Our target was a Roadblock/LAMTOR2 domain-containing protein from unclassified Deltaproteobacteria.

Target sequence: MDQETLRQVHNILHSIVRQGMGRVGFMLNQNGRLIAHVGSSPSFHPQARFSEMTEGEEGENVYMSGIEDRYIVGVVFGELVTMETVRDAVEAARPQLTQVLSPYLPR

Starting antibody Fv, with heavy (HC) and light (LC) chains each numbered sequentially: VH: EVQLVESGGGLVQPGRSLRLSCAASGFKIWQYAMHWVRQAPGKGLEWVSGIGVIGNQTGYADSVKGRFTISRDNAKNSLYLQMNSLRAEDTALYYCAKLGYSENSNYSGLDVWGQGTMVTVSS VL: DIQMTQSPSSVSASVGDRVTITCRATQGNPKYLAWYQQKPGKAPKLLIYAASTLQSGVPSRFSGSGSGTDFTLTISSLQPEDFATYYCQQRRRGIPTFGGGTKVEIK

Predicted structure:
């Protein structure tokens, strides 16, 4: 993935985190590899073992949503933030994210 | 239709190996945490192993660590369990299960199960 | 690891009865508490997730409640198809741990 696309993805992740009141925004490819992330939290350990990352840590939750069966966008958020707030922020950004990723998506 | 179908079970002697397969349809296996859960005859459910989304990280129950290996092949949309050094206490019906998604949580519960494949370890 | 204890281990009940099943963590704080129904010869079926959220397609006579270490599954008016074994399951840090099960039998 080229540098300009990654910069645009980072900017969109920042917007998702702000709108969703999240702590971390991230994107994975089909192999579960981290492509991009913004922010930090106790639950976000890209090199962590299975038991540490898949459901979040105490006081945090993780939301994940597929993008065209090619990528996953995810948000780590605190317990005072609703899943609906995070989901709405992701859905509001989905058109822009899909457009930026279009060279890498299936037809 | 979302479906999981296990195969590869059978009768084997202690110390032998088996490889279980779980074919998924109706969803992409790489997008969900996947688990193996077993049930000995007349007993309760016991988690065996899982594979996560982020980094494809794996976990194992203490009773199977070092003997069993979970893996998945995203191109074949299939989950596997390699079982080595089998023991009598591994005798069980082995289920493949998918961690679900919902509007309230991406990690709801195990929402899709296969019908299981029977493994019998006996002299 | 978190250990879950279910009680009772079995209950004899009649059609129309209210049945209450309890699941308690004896160690640790459970997360993502779920309830499953299993009929003989069949795979488990998800009923309740996140302690109290009804899975799609599950009859409204099933309900879940509880928080912290104590959780309850209630069947408000037992039906003939509800005779089965019920399991609770928590999933802190990605590791599912099941209760021992509660068998609901016809009186």
């Amino acid at each position: 993935m080229d540098q300009e696309t990654l910069r645009q993805v980072h900017n969109i992740l920042h917007s998702i985190v702000r709108q969703g009141m999240g702590r971390v925004g991230f994107m994975l490819n089909q192999n579960g590899r981290l492509i991009a992330h913004v922010g930090s939290s106790p639950s976000f350990h890209p090199q962590a073992r299975f038991s540490e990352m898949t459901e979040g840590e105490e006081g945090e939750n993780v939301y994940m949503s597929g993008i065209e069966d090619r990528y996953i966008v995810g948000v780590v958020f605190g317990e005072l933030v609703t899943m609906e707030t995070v989901r709405d922020a992701v859905e509001a950004a989905r058109p822009q994210l899909t457009q930026v990723l279009s060279p890498y998506l299936p037809r | 239709e979302v479906q999981l179908v296990e195969s590869g079970g059978g009768l084997v002697q202690p110390g032998r190996s088996l490889r279980l397969s779980c074919a998924a349809s109706g969803f992409k296996i790489w997008q969900y945490a996947m688990h193996w859960v077993r049930q000995a005859p007349g007993k309760g459910l016991e988690w065996v192993s899982g594979i996560g989304v982020i980094g494809n990280q794996t976990g194992y129950a203490d009773s199977v660590k070092g003997r069993f290996t979970i893996s998945r092949d995203n191109a074949k949309n299939s989950l596997y369990l390699q079982m080595n050094s089998l023991r009598a206490e591994d005798t069980a019906l082995y289920y493949c299960a998918k961690l679900g998604y919902s509007e309230n949580s991406n990690y709801s519960g195990l929402d899709v199960w296969g019908q299981g494949t029977m493994v019998t370890v006996s002299s | 690891d978190i250990q879950m204890t279910q009680s009772p281990s079995s209950v004899s009940a009649s059609v129309g009865d209210r049945v209450t099943i309890t699941c308690r963590a004896t160690q640790g704080n459970p997360k993502y508490l779920a309830w499953y129904q299993q009929k003989p010869g069949k795979a488990p079926k998800l009923l309740i997730y996140a302690a109290s959220t009804l899975q799609s397609g599950v009859p409204s006579r099933f309900s879940g409640s509880g928080s912290g270490t104590d959780f309850t599954l209630t069947i408000s008016s037992l039906q003939p198809e509800d005779f089965a074994t019920y399991y609770c399951q928590q999933r802190r840090r990605g590791i599912p741990t099941f209760g021992g099960g509660t068998k609901v039998e016809i009186k």

Every structure and outcome here was predicted computationally, and none was confirmed by experiment.

## Mutant 1

HC Q57Y+N104I+S105V with LC G94L scored below the starting design. HC Q57 had hydrogen-bonded to the backbone of target A48 and rested against R49 and F50, whereas tyrosine lay against S51. Nearby, HC V53 and I54 lost their packing against target M64 and F26, suggesting a loosened CDR-H2 loop.

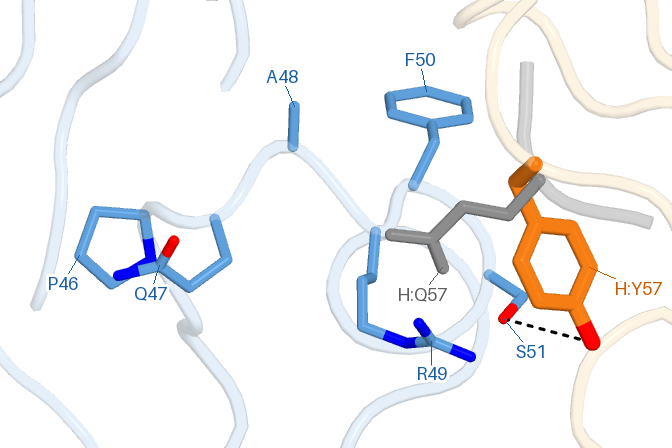
HC Q57Y is shown with the old side chain gray, the new one orange and target residues P46 to S51 blue. Throughout, dashed lines are the polar contacts of just the one model drawn; the text goes by what most predictions agree on, which may be fewer bonds.

## Mutant 2

HC W30F+G52R+E103S scored above the start and became the current lead. The smaller HC F30 kept target Q30, D69 and I72 but released R70 and Y71. HC R52 only grazed target E52, and HC 103 lost its backbone hydrogen bond to target R87. These contacts did not explain the gain.

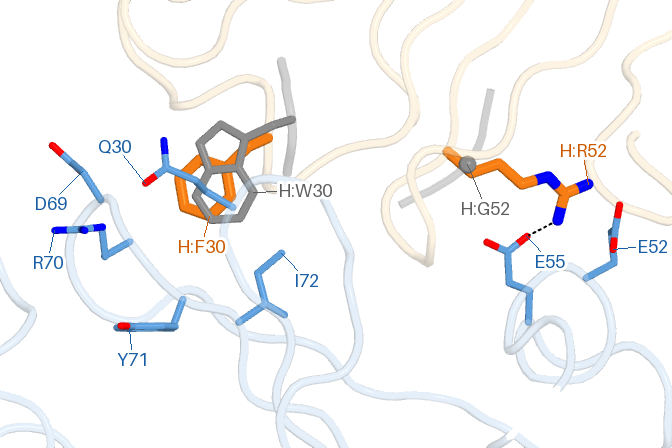
HC W30F+G52R appears with target Q30, E52, D69 and I72.

## Mutant 3

HC R52Y+I54K with LC Y32G came in below the current lead. HC Y52 and K54 settled against target E55 and L28, respectively, but LC 32 lost its hydrogen bond to the target's G56 backbone, and the antibody shifted. Placing lysine's charge beside a hydrophobic leucine may also have been costly.

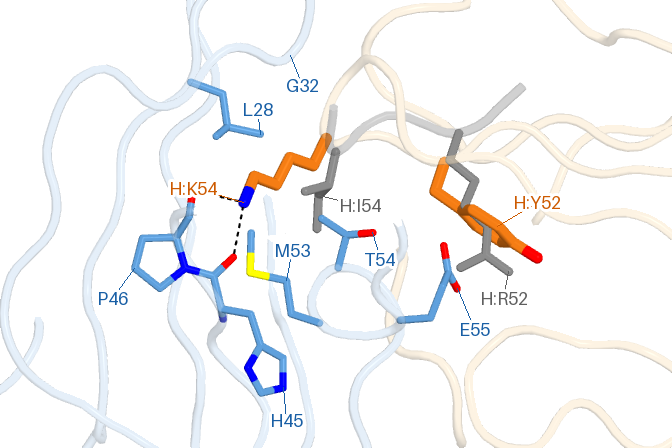
HC R52Y+I54K is drawn with target L28, M53 and E55.

## Mutant 4

Next, HC Q31E+G55N+Y107S with LC T53S scored below the current lead. HC 31 still met target G66, HC 55 kept its backbone hydrogen bond with target G32, and LC 53 had no lasting contact. The visible loss, and a plausible cause, was HC Y107's packing against target E55.

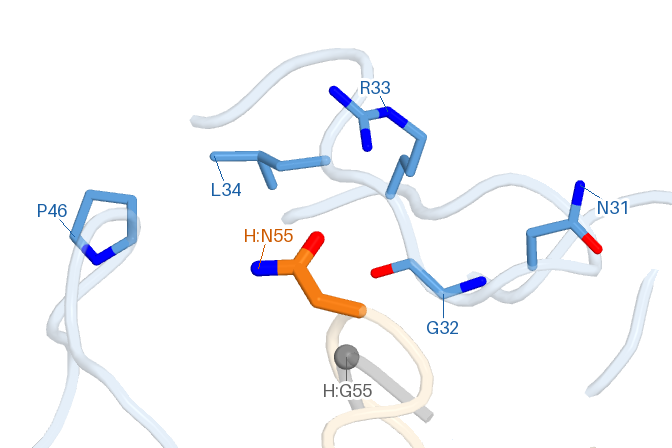
HC G55N appears with target N31, G32 and R33.

## Mutant 5

With HC R52G+I54V+N56G and LC K31R, the design scored far below the current lead. HC V54 gained packing against target G32 and F50, but light contacts vanished between HC 56 and target N31 and G32, and between LC 31 and target G56 and E57. Two extra glycines may have made CDR-H2 too flexible.

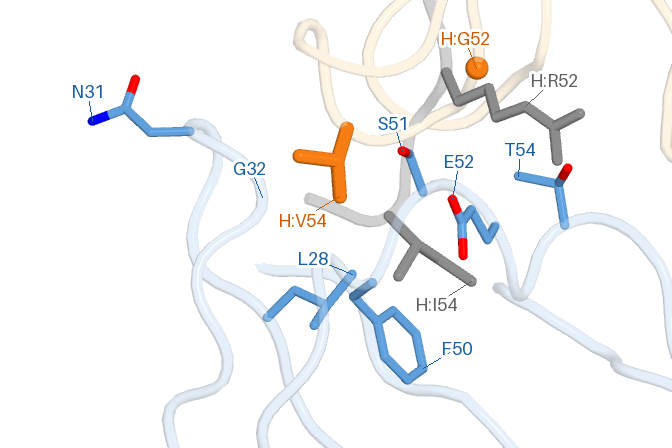
HC R52G+I54V is shown with target G32, F50 and T54.

## Mutant 6

HC R52D+Y107F with LC R92K fell far below the current lead. The antibody could not be placed reliably, leaving its new contacts unknown. HC R52 had sat near target E52, so aspartate there might have been repelled by this acidic loop.

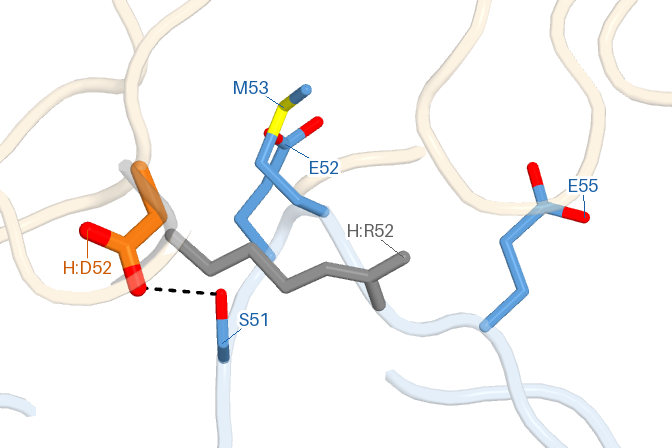
HC R52D is drawn with target S51, E52, M53 and E55.

## Mutant 7

HC I54V+G55L+S103R+S105D scored far below the current lead. HC L55 kept the bond with target G32 and added packing against R33 and S51, while HC V54 met target F50 and S51. HC Q57 lost target R49, but the contacts hardly accounted for so large a drop.

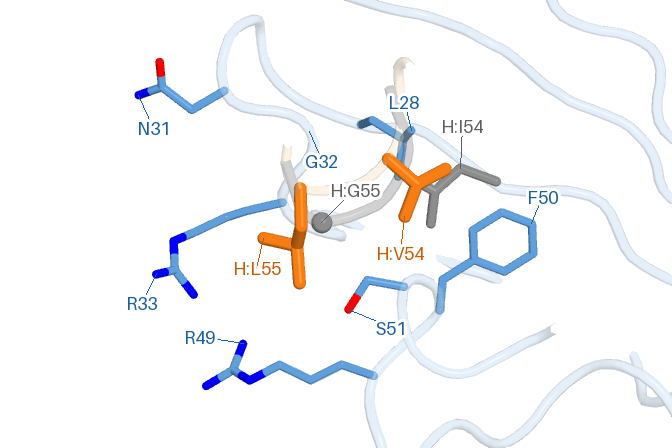
HC I54V+G55L appears with target G32, R33, F50 and S51.

## Mutant 8

HC Q31I+S105Y with LC R93N scored about level with the current lead, which stayed. HC 31 traded target G66 for I72, a natural hydrophobic partner for isoleucine. HC 105 and LC 93 only brushed the target, before and after.

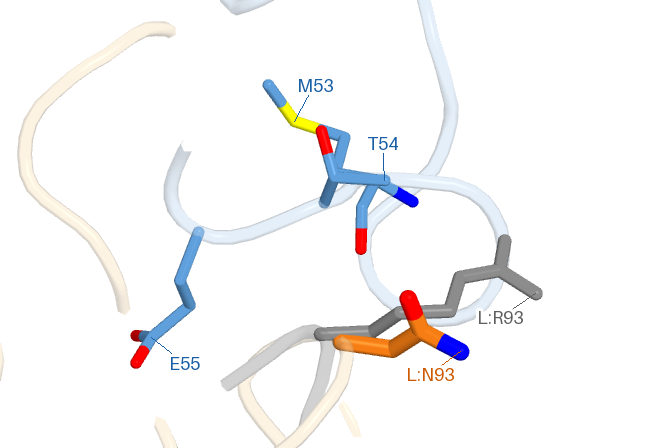
LC R93N is shown with target M53, T54 and E55, the old binder overlaid on the new pose.

## Mutant 9

HC F30H+G55N+S105L+Y107S landed far below the current lead, with no dependable pose. HC G55N+Y107S had accompanied a smaller drop in mutant 4, so I would suspect the remaining edits added harm. Histidine, being more polar, may have suited HC F30's site against target Q30, D69 and I72 poorly.

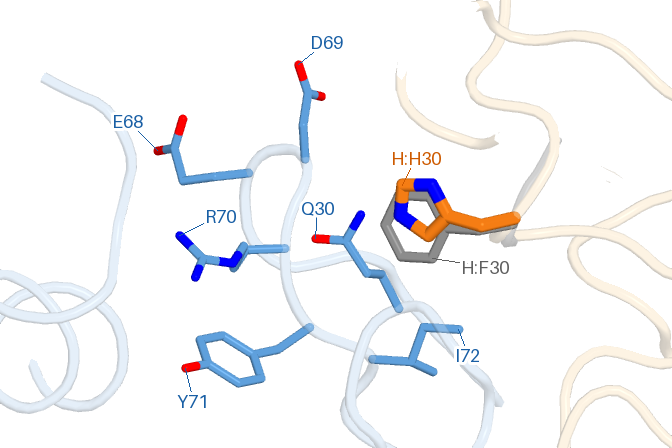
HC F30H is overlaid on the earlier pose, with target Q30, D69 and I72.

## Mutant 10

For HC Q57I+S105Y with LC R93N, the score roughly matched the current lead's, and the edits were not kept. HC I57 retained target R49 and added F50, while LC 93 exchanged glancing contacts with target E52 and E57 for packing against S51. Extra packing brought no net gain.

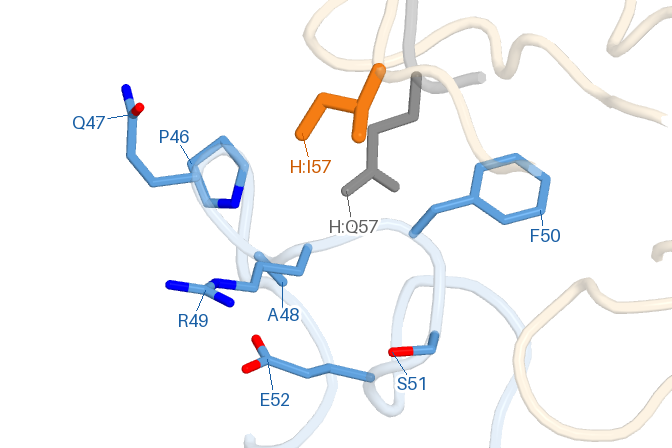
HC Q57I is drawn with target R49, F50 and S51.

## Mutant 11

HC F30D+S105M+N106I scored far below the current lead and gave no trustworthy pose. The edits removed the ring beside target I72, along with HC N106, which had rested on target N61 and V62 and hydrogen-bonded to the V62 backbone. Either loss could have mattered.

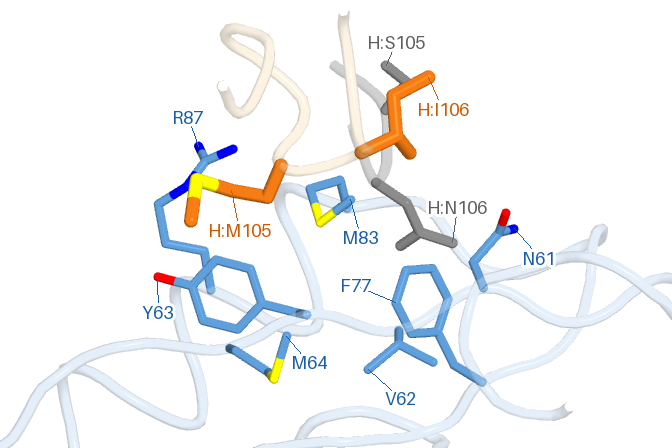
HC S105M+N106I is overlaid on the earlier pose, with target N61, V62 and M83.

## Mutant 12

HC Q31I+S108Y with LC N29S scored above the current lead and replaced it. HC 31 again moved from target G66 to I72; the other edited positions made no lasting contact. Target F50 gained HC W47 and LC I95 as partners, while HC Q57 lost target R49. Because HC Q31I had also appeared in level-scoring mutant 8, we could not credit it alone.

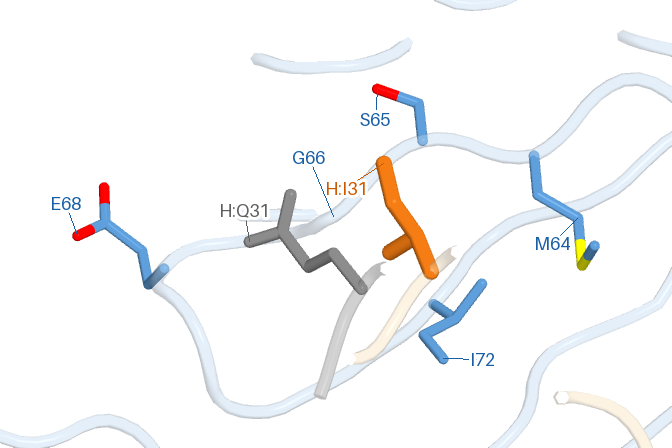
HC Q31I appears with target M64, G66 and I72.

## Mutant 13

HC I51Q+R52T+I54Y+N106G dropped far below the current lead, its placement uncertain. In that lead, HC R52 had hydrogen-bonded to the backbones of target H45 and A48 and lain against F50 and M53, while HC I54 met target F26 and P46. Replacing both plausibly undermined CDR-H2.

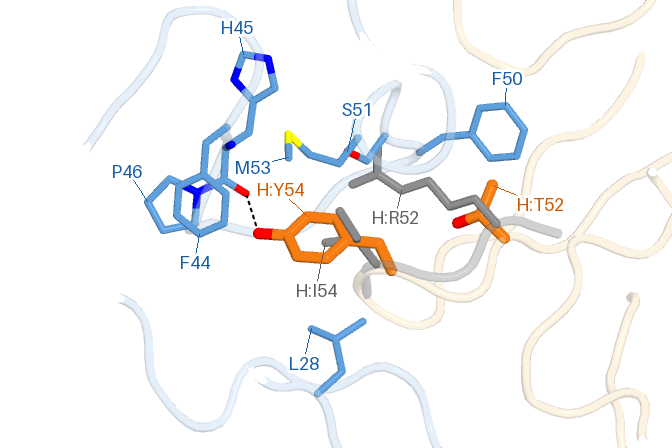
HC R52T+I54Y is shown with target H45, P46, F50 and M53.

## Mutant 14

HC R52Q+I54V+S103Y with LC G94Y scored below the current lead. HC Q52 lost arginine's hydrogen bonds, HC V54 only skimmed target L28, G32 and F50, and neither tyrosine found a stable partner. LC I95 also left target F50. The shorter CDR-H2 side chains may have lacked reach.

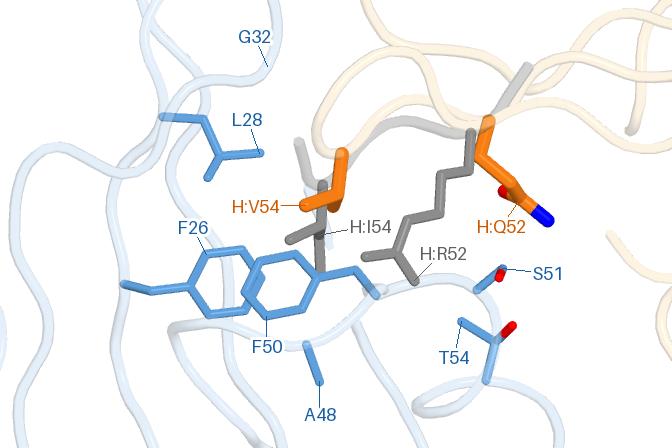
HC R52Q+I54V is drawn with target F26, L28, A48 and F50.

## Mutant 15

HC Q57I+Y101K+S105Y with LC Y32T scored above the current lead and was carried forward. HC I57 lay against target R49 as well as F50, and HC 105 went from grazing target N61 to packing against it. HC 101 and LC 32 lost faint contacts, while LC R93 gained a backbone hydrogen bond to target E57. HC Q57I+S105Y had brought no gain in mutant 10, so any benefit probably depended on the surrounding sequence.

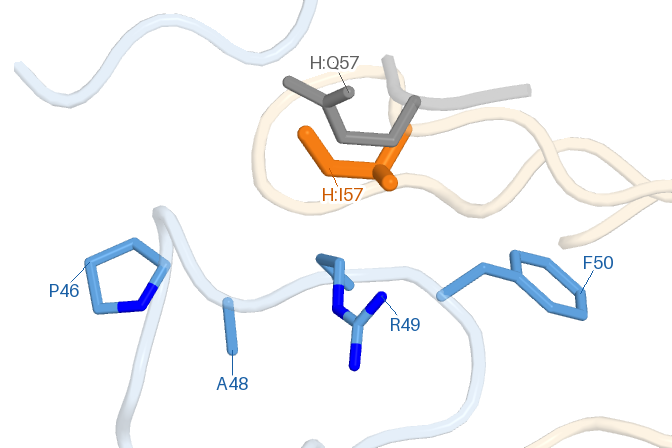
HC Q57I appears with target P46, A48, R49 and F50.

## The final design

Mutant 15 was the best overall, scoring far above the start, with a moderately confident predicted interface. It carried HC W30F+Q31I+G52R+Q57I+Y101K+E103S+S105Y+S108Y and LC N29S+Y32T.

Final sequence: VH: EVQLVESGGGLVQPGRSLRLSCAASGFKIFIYAMHWVRQAPGKGLEWVSGIRVIGNITGYADSVKGRFTISRDNAKNSLYLQMNSLRAEDTALYYCAKLGKSSNYNYYGLDVWGQGTMVTVSS VL: DIQMTQSPSSVSASVGDRVTITCRATQGSPKTLAWYQQKPGKAPKLLIYAASTLQSGVPSRFSGSGSGTDFTLTISSLQPEDFATYYCQQRRRGIPTFGGGTKVEIK

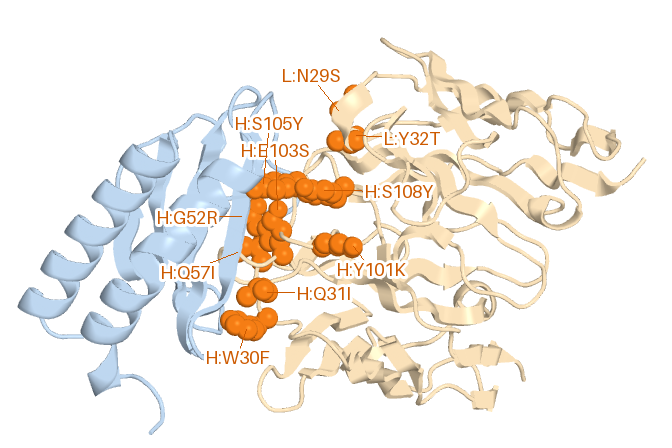
The final complex is shown with the target pale blue, the binder pale orange and changed side chains as orange spheres.

So what did this target want? The predictions favored nonpolar packing: phenylalanine at HC 30 and isoleucine at HC 31 against target I72, isoleucine at HC 54 against target F26 and L28, and HC W47, HC I57 and LC I95 around target F50. Tyrosine at HC 105 covered target N61.

They also favored positive charges facing target acids, with salt bridges from HC K28 to D69, HC R52 to E55 and LC K31 to E79. HC G55 and N106 hydrogen-bonded to the target backbone at G32 and G56.

The predictions disfavored histidine or aspartate at HC 30, and every mutant replacing HC R52, I54, G55, N106 or Y107. Since edits always came in groups, each of these preferences remained an inference.